Researcher: The target is the Anti-sigma factor NepR domain-containing protein from Deinococcus, possibly just one domain of it. The binder is a 72-residue minibinder.
Target sequence: MFWRARRTPAPPAGDADLSAAPREAPSALEQQVLARLGGDGARLERLLDLVRQQHPDLPREGLLAQLQAQMNENAG
Starting binder sequence: PSALERVRRMSPREITRTLRRKIRSGNVGVVAYIVRNSGRREVVTALRNLVRTMRMSRKKRRFLENTLASVA

Co-folded model of the target and the binder:
């Protein structure tokens, strides 16, 4: 049983073989950032919400890129 | 509209001005996202020129240089 993650009414039609998985699964960037947070998904969401307040025009991948850059700057 | 949609419609001068402002305000992660995902060569060129001409910290410069290397 698949988890109907798409919430799409009729996903089988036009099932193109798309390799750009960031829309459908956690990206490599998200996995990297989550790992740096010790797997703390709740903390990840809180931090992404803070970045979104400053950048409401970014999708999740853009918010992750900015969060990663901020974490890199602070790891000094 | 999304940041990518807005950047797609910008002139080269607007792209440069936008990226410069984001670099100066510490938003280099946003710059990296835009450069990697806009699909426009003008955006990569604008970042390359800014990295060459702007004063910035070593950390910022290295981060942006790594971004440029990633998009060849």
């Amino acid at each position: 049983m698949f988890w109907r993650a798409r919430r799409t009414p009729a996903p089988p039609a036009g099932d193109a073989d798309l390799s750009a998985a960031p829309r459908e699964a956690p990206s490599a960037l998200e996995q990297q950032v989550l790992a740096r947070l010790g797997g703390d998904g709740a903390r990840l969401e809180r931090l992404l919400d803070l970045v979104r307040q400053q950048h409401p025009d970014l999708p999740r991948e853009g918010l992750l890129a900015q969060l990663q850059a901020q974490m890199n700057e602070n790891a000094g | 509209p999304s940041a990518l949609e807005r950047v797609r419609r910008m002139s080269p001068r607007e792209i440069t001005r936008t990226l410069r402002r984001k670099i100066r305000s510490g938003n280099v992660g946003v710059v990296a996202y835009i450069v990697r995902n806009s699909g426009r060569r003008e955006v990569v060129t604008a970042l390359r020129n800014l990295v060459r001409t702007m004063r910035m910290s070593r950390k910022k410069r290295r981060f942006l240089e790594n971004t440029l290397a990633s998009v060849a």
Where do they meet?

Modeller: On the target, a loop holding His55, Asp57, Leu58 and Pro59, then the helical stretch from Glu61 to Glu73. On the binder, Ala3 and Arg6 in helix 1 meet Asp57. Gly26 and Asn27 in a loop, with Gly29 and Val30 in helix 3, gather around Gln66 and His55. Tyr33 lies across Leu58, Pro59, Glu61 and Gly62. In helix 5, Lys59 bonds to the backbone of Glu73 and Phe63 rests on Ala69. All of this is computed, not measured: a model scores predicted interfaces, and any change in binding is read from those scores.

Researcher: Start with A3S, in helix 1. What does Ala3 do there?

Modeller: Ala3 pairs with target Asp57 backbone to backbone, and its methyl side chain adds no polar contact. The mutation is predicted to be beneficial, so Ser3 joins the working design. Ser3 hydrogen-bonds to Asp57, while Arg6 keeps its salt bridge there but packs less closely. A small hydroxyl probably suits this acidic neighbour.

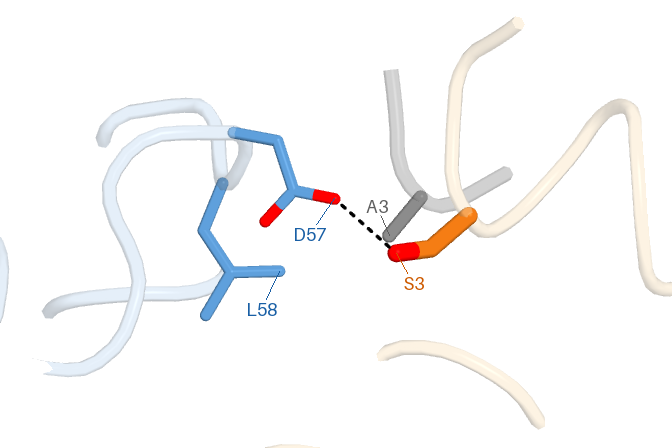
A3S, with the old side chain in gray, the new one in orange and target residues Asp57 and Leu58 in blue. Each close-up shows one of several predicted models, with close polar atoms joined by dashes; a bond that most other predictions lack is treated as absent in the text.

Researcher: Next is a double mutant, S3R/N27K.

Modeller: Ser3 hydrogen-bonds to Asp57. Asn27, in the loop before helix 3, hydrogen-bonds to His55 and Gln66 and also packs against His55. With both replaced, the modelled interaction gets much weaker, and the working design keeps Ser3 and Asn27. Arg3 does form a salt bridge with Asp57 and reaches Leu58, but Lys27 only packs on His55. The lost hydrogen bonds at 27 may matter, though the pair can't be separated.

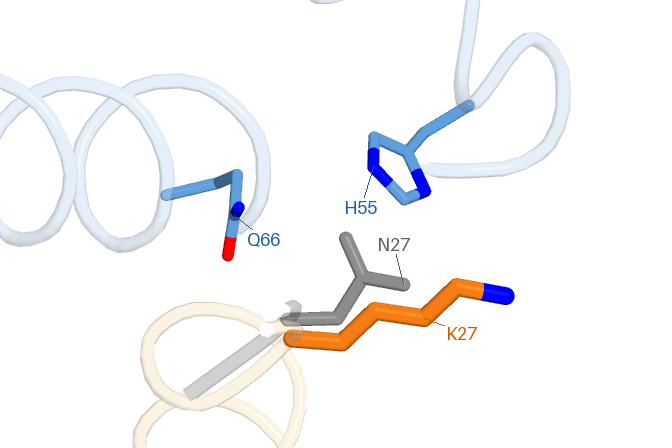
The N27K part of the double mutant, beside target residues His55 and Gln66.

Researcher: And S11D, in the loop after helix 1?

Modeller: Ser11 has no lasting contact with the target. The predicted effect is neutral, and Ser11 stays. Asp11 finds no steady partner either, so the new charge probably sits too far from the target to count. Lys59 stops packing on Gly76 in this mutant, apparently at little cost.

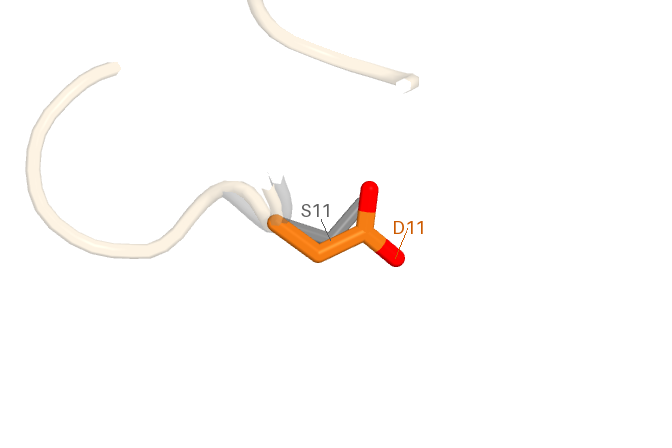
S11D, with no target residue close enough to be drawn.

Researcher: Then G29E, at the start of helix 3.

Modeller: Gly29 has no side chain; its backbone hydrogen-bonds to target Gln66. The mutant is a far poorer predicted binder, and Gly29 is retained. The model can't place Glu29 with confidence. A likely reason is size: a long, charged side chain has to fit where there was none.

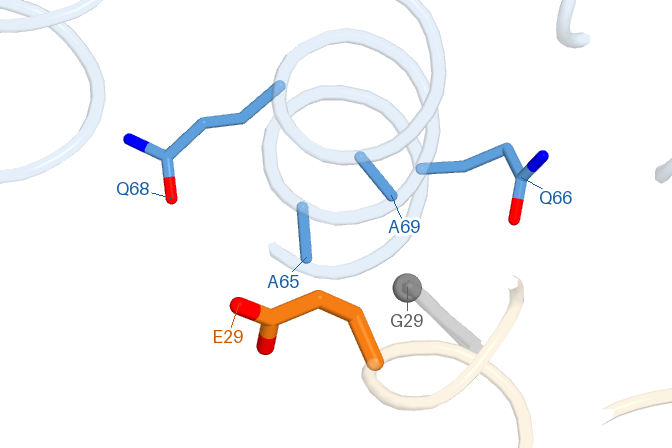
G29E, near target residues Ala65, Gln66, Gln68 and Ala69.

Researcher: Another double mutant: N27S/F63L.

Modeller: Asn27 holds His55 and Gln66, and Phe63 in helix 5 packs on Ala69. Together the mutations are predicted to be strongly deleterious, so neither is adopted. Ser27 still hydrogen-bonds to His55 but loses Gln66, and Leu63 still packs on Ala69. Serine's shorter reach and leucine's lack of an aromatic ring could each contribute; this mutant doesn't say which dominates.

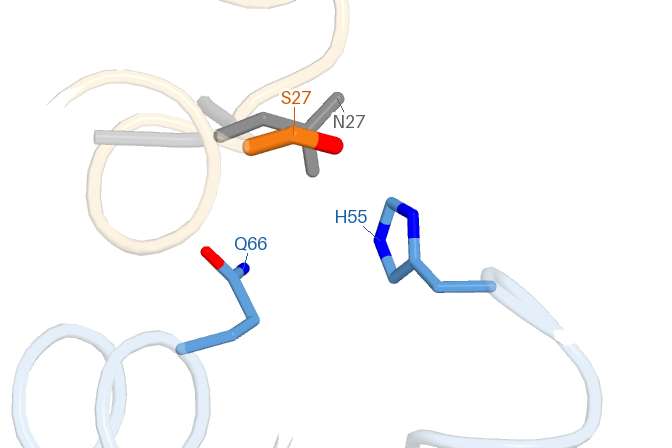
The N27S part of the double mutant, beside target residues His55 and Gln66.

Researcher: What about S57F, in the loop leading into helix 5?

Modeller: Ser57 only grazes target Glu73. Even so, the predicted effect is strongly negative, and Ser57 remains. Phe57 makes no steady contact with the target. The contacts don't account for so large a drop; a bulky, greasy side chain may simply be poorly suited to this loop.

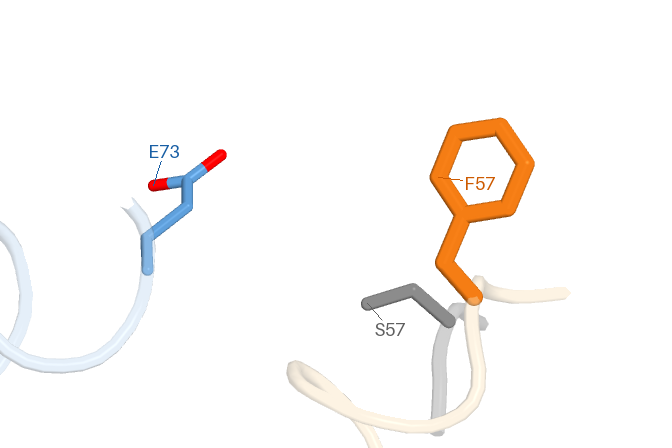
S57F, near target residue Glu73.

Researcher: G29A/Y33L changes two positions in helix 3.

Modeller: Gly29 gives its backbone hydrogen bond to Gln66, and Tyr33 covers Leu58, Pro59, Glu61 and Gly62. The modelled interaction becomes far weaker, and both original residues stay. Neither Ala29 nor Leu33 has a trustworthy position. Leucine offers less surface than tyrosine and no ring, which may hurt, but the share due to Ala29 is unknown.

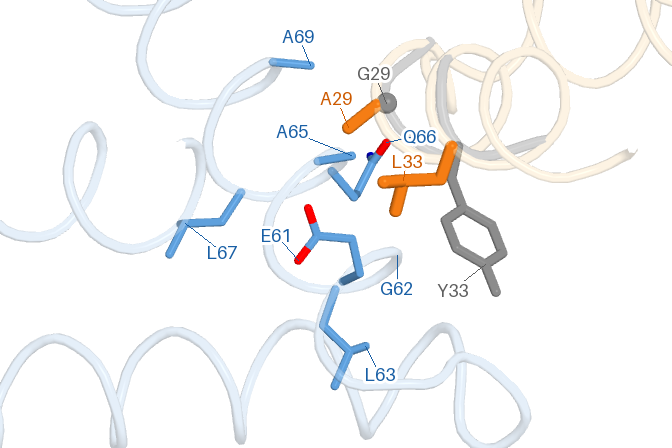
G29A and Y33L laid onto the earlier design's pose, with target residues Glu61, Gly62, Leu63, Ala65, Gln66, Leu67 and Ala69.

Researcher: Now V30T/K59S.

Modeller: Val30 packs on His55, Leu58 and Gln66, and its backbone hydrogen-bonds to Gln66. The Lys59 side chain hydrogen-bonds to the backbone of Glu73 and packs on Glu73 and Gly76. This mutant is a much poorer predicted binder, so Val30 and Lys59 carry on. Neither new residue is placed reliably. Threonine is more polar than valine, a plausible handicap beside Leu58, but the two mutations arrive together.

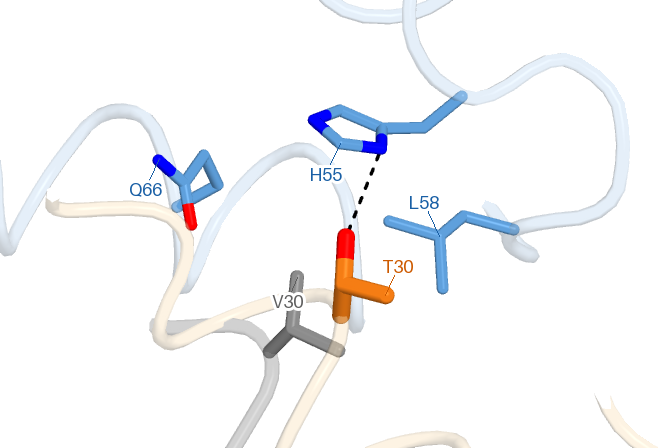
The V30T part of the double mutant, near target residues His55, Leu58 and Gln66.

Researcher: G29F/K60R puts an aromatic at 29 and swaps one positive charge for another at 60.

Modeller: Gly29 contributes its backbone bond to Gln66, while Lys60, in helix 5, has only a marginal contact with Glu73. The pair is predicted to be highly deleterious and is left out of the working design. The model is unsure of both new side chains. Phenylalanine's bulk at 29 is the likelier problem, since K60R preserves the charge, but that is not isolated.

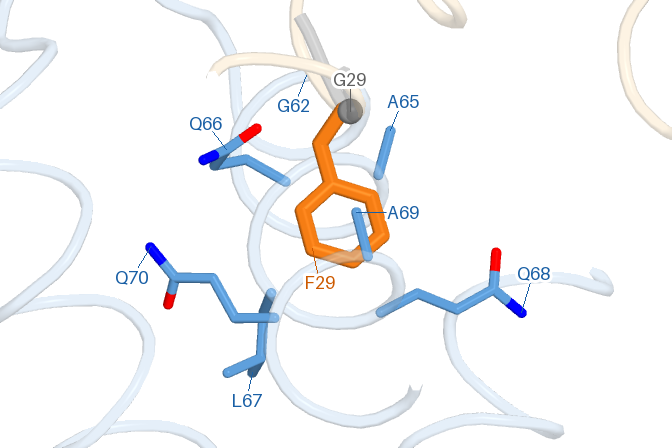
The G29F part of the double mutant laid onto the earlier design's pose, with target residues Gly62, Ala65, Gln66, Leu67, Gln68, Ala69 and Gln70.

Researcher: And G26A/K59D?

Modeller: Gly26 hydrogen-bonds to Gln66 through its backbone; Lys59 holds the Glu73 backbone and packs on Glu73 and Gly76. The predicted effect is negative and large, so both stay as they were. Ala26 keeps the bond to Gln66. Asp59 is left with only faint contacts to Asn72, Glu73 and Gly76. Placing a negative charge near Glu73 probably invites repulsion, though a contribution from Ala26 can't be excluded.

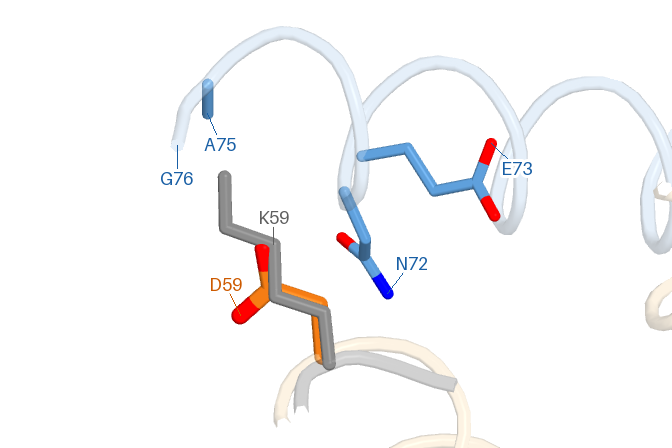
The K59D part of the double mutant, near target residues Asn72, Glu73, Ala75 and Gly76.

Researcher: K59S now comes alone.

Modeller: The lysine being replaced is the one bonded to the Glu73 backbone. Here the modelled interaction is about as strong as before, and Lys59 stays in the working design. Ser59 hydrogen-bonds to Glu73, and neighbouring Lys60 now packs there too, which may compensate. Since K59S alone is tolerated, V30T becomes the main suspect in the earlier V30T/K59S mutant, unless the two interact.

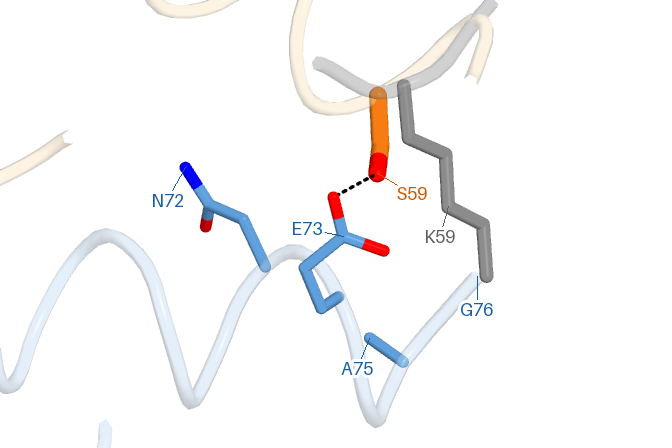
K59S, near target residues Asn72, Glu73, Ala75 and Gly76.

Researcher: F63P, in the middle of helix 5?

Modeller: Phe63 packs on Ala69. The mutant is a far poorer predicted binder, and Phe63 is kept. Pro63 has no steady contact with the target. Proline disfavours the interior of a helix and also removes the aromatic surface, so either effect could be at work.

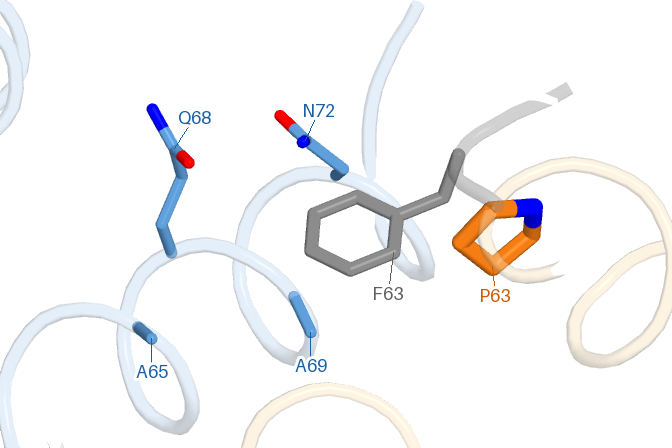
F63P, near target residues Ala65, Gln68, Ala69 and Asn72.

Researcher: The same position again, with F63R.

Modeller: The contact at stake is again Phe63 on Ala69. The mutation is predicted to be severely deleterious, leaving Phe63 in place. Arg63 has no dependable position. A charged side chain is probably a poor replacement for a greasy ring against alanine, even with acidic Glu73 in the area.

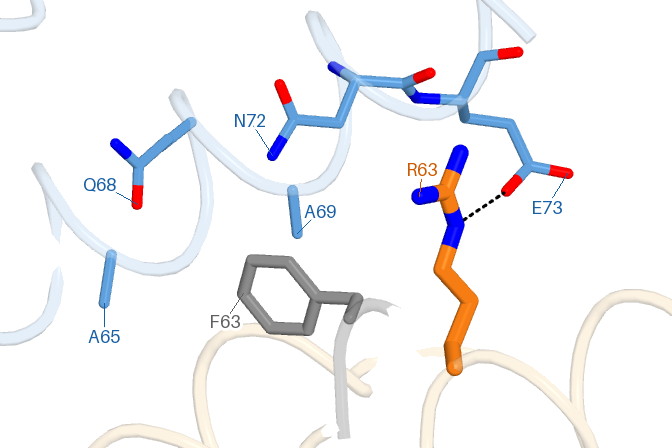
F63R, near target residues Ala65, Gln68, Ala69, Asn72 and Glu73.

Researcher: Y33W trades one aromatic for a larger one.

Modeller: Tyr33 lies over Leu58, Pro59, Glu61 and Gly62. Made alone, the mutation greatly weakens the modelled interaction, and Tyr33 stays. The model can't settle Trp33. Its extra size may be hard to accommodate in this setting, although the contacts alone don't prove that.

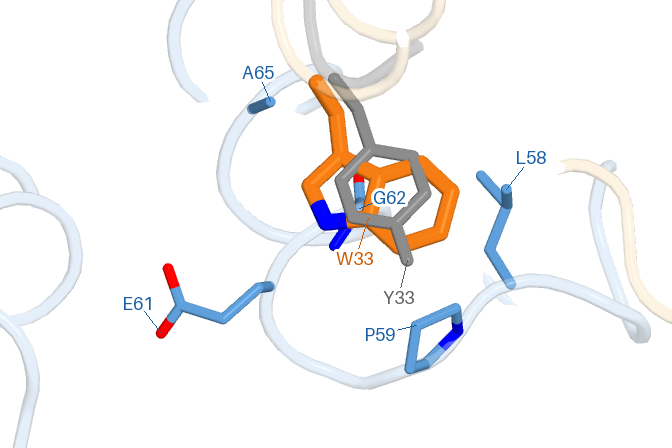
Y33W, near target residues Leu58, Pro59, Glu61, Gly62 and Ala65.

Researcher: Then V30Y/F63M.

Modeller: Val30 packs on His55, Leu58 and Gln66, and Phe63 on Ala69. The double mutant is a much poorer predicted binder, so both residues are retained. Neither replacement is confidently placed. Tyrosine may be too large for valine's place, and methionine lacks the ring, but the blame can't be divided.

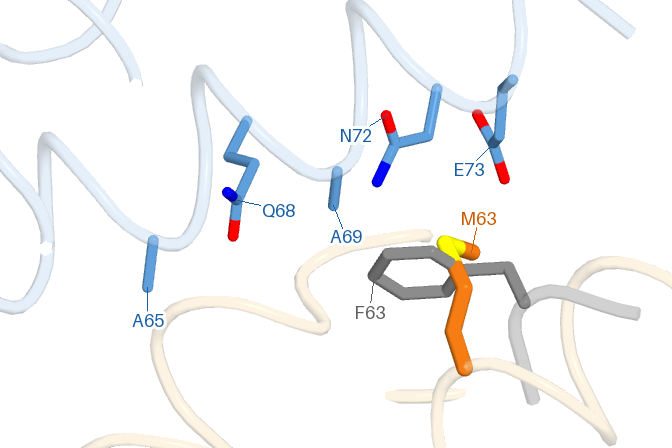
The F63M part of the double mutant, near target residues Ala65, Gln68, Ala69, Asn72 and Glu73.

Researcher: V28H/Y33W brings Trp33 back with a partner.

Modeller: Val28, at the start of helix 3, only brushes Gln66 and Ala69; Tyr33 has its usual four contacts. This pair is a better predicted binder, and His28 and Trp33 both enter the working design. His28 packs on Ala69 and Glu73 and hydrogen-bonds to Glu73, while Trp33 covers the same four residues as Tyr33. A polar ring near acidic Glu73 is a plausible gain. Y33W fails alone, so the benefit depends on V28H being present; whether V28H would suffice by itself is untested.

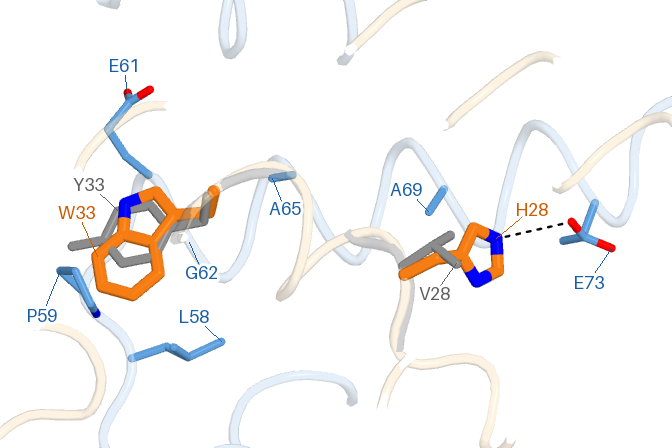
V28H and Y33W, with target residues Leu58, Pro59, Glu61, Gly62, Ala65, Ala69 and Glu73.

Researcher: N27L, in that new background?

Modeller: Asn27 still hydrogen-bonds to His55 and Gln66 and packs on His55. The predicted effect is strongly negative, and Asn27 stays. Leu27 has no reliable placement. Leucine is similar in size but can't hydrogen-bond through its side chain, so lost polarity is the likely cause.

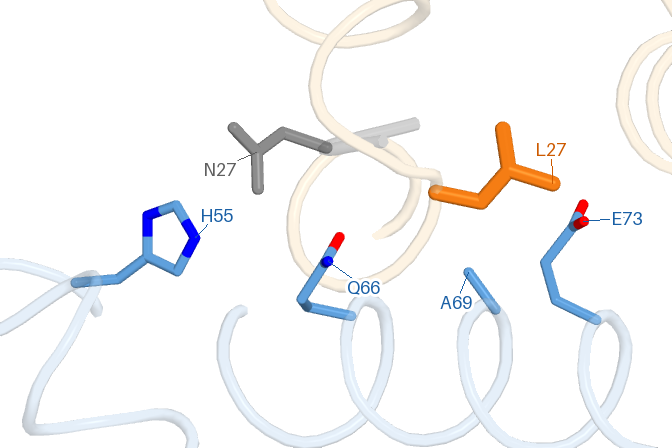
N27L laid onto the earlier design's pose, with target residues His55, Gln66, Ala69 and Glu73.

Researcher: And F63H?

Modeller: Phe63 now packs on Gln68 as well as Ala69. The modelled interaction gets far weaker with histidine, and Phe63 is kept. His63 still packs on Ala69 but loses Gln68. It is aromatic yet smaller and more polar, which suggests that a ring alone isn't enough.

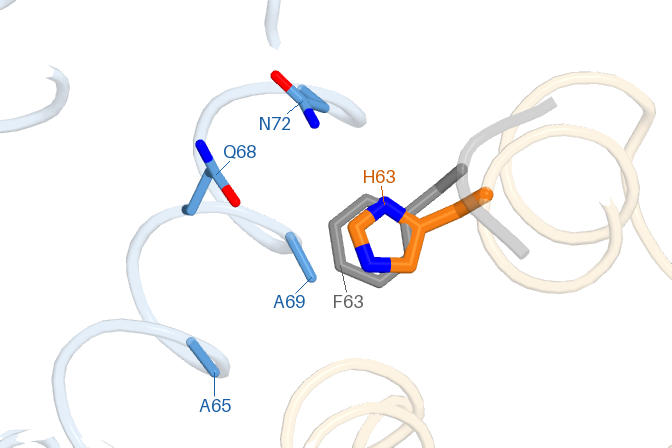
F63H, near target residues Ala65, Gln68, Ala69 and Asn72.

Researcher: That completes the series. Which design stands as the best?

Modeller: The one carrying A3S, V28H and Y33W, a better predicted binder than the start.
Best design sequence: PSSLERVRRMSPREITRTLRRKIRSGNHGVVAWIVRNSGRREVVTALRNLVRTMRMSRKKRRFLENTLASVA

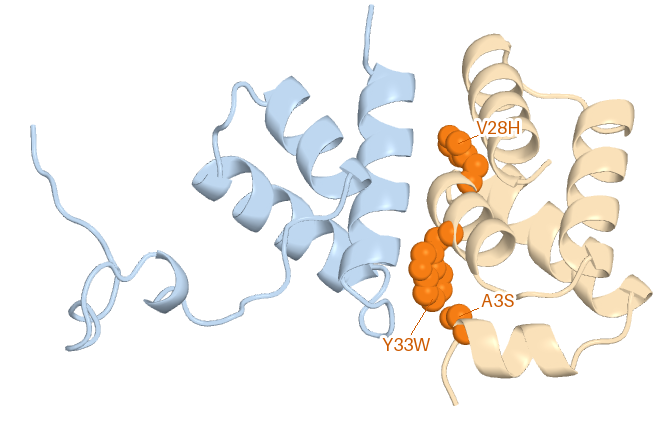
The whole complex, target in pale blue and binder in pale orange, with Ser3, His28 and Trp33 as orange spheres.

Researcher: So what does this target want from a binder?

Modeller: The predictions favor a small polar residue at 3, next to Asp57, with Arg6 holding its salt bridge. They favor asparagine at 27, where every replacement, alone or paired, does much worse. Glycine looks best at 29: glutamate fails alone, and alanine and phenylalanine fail in pairs. Val30 seems to want a compact, greasy side chain, though both its mutations came with others. Position 33 calls for a broad aromatic, with tryptophan favored only alongside His28, which reaches Glu73. Position 63 wants phenylalanine itself; proline, arginine and histidine each fail alone. Position 59 is more forgiving, since serine matches lysine, but a negative charge near Glu73 looks risky. Avoid bulk at 29 and at loop position 57, and don't expect much from positions like 11 that never reach the target. Whether any of these designs truly binds remains unknown.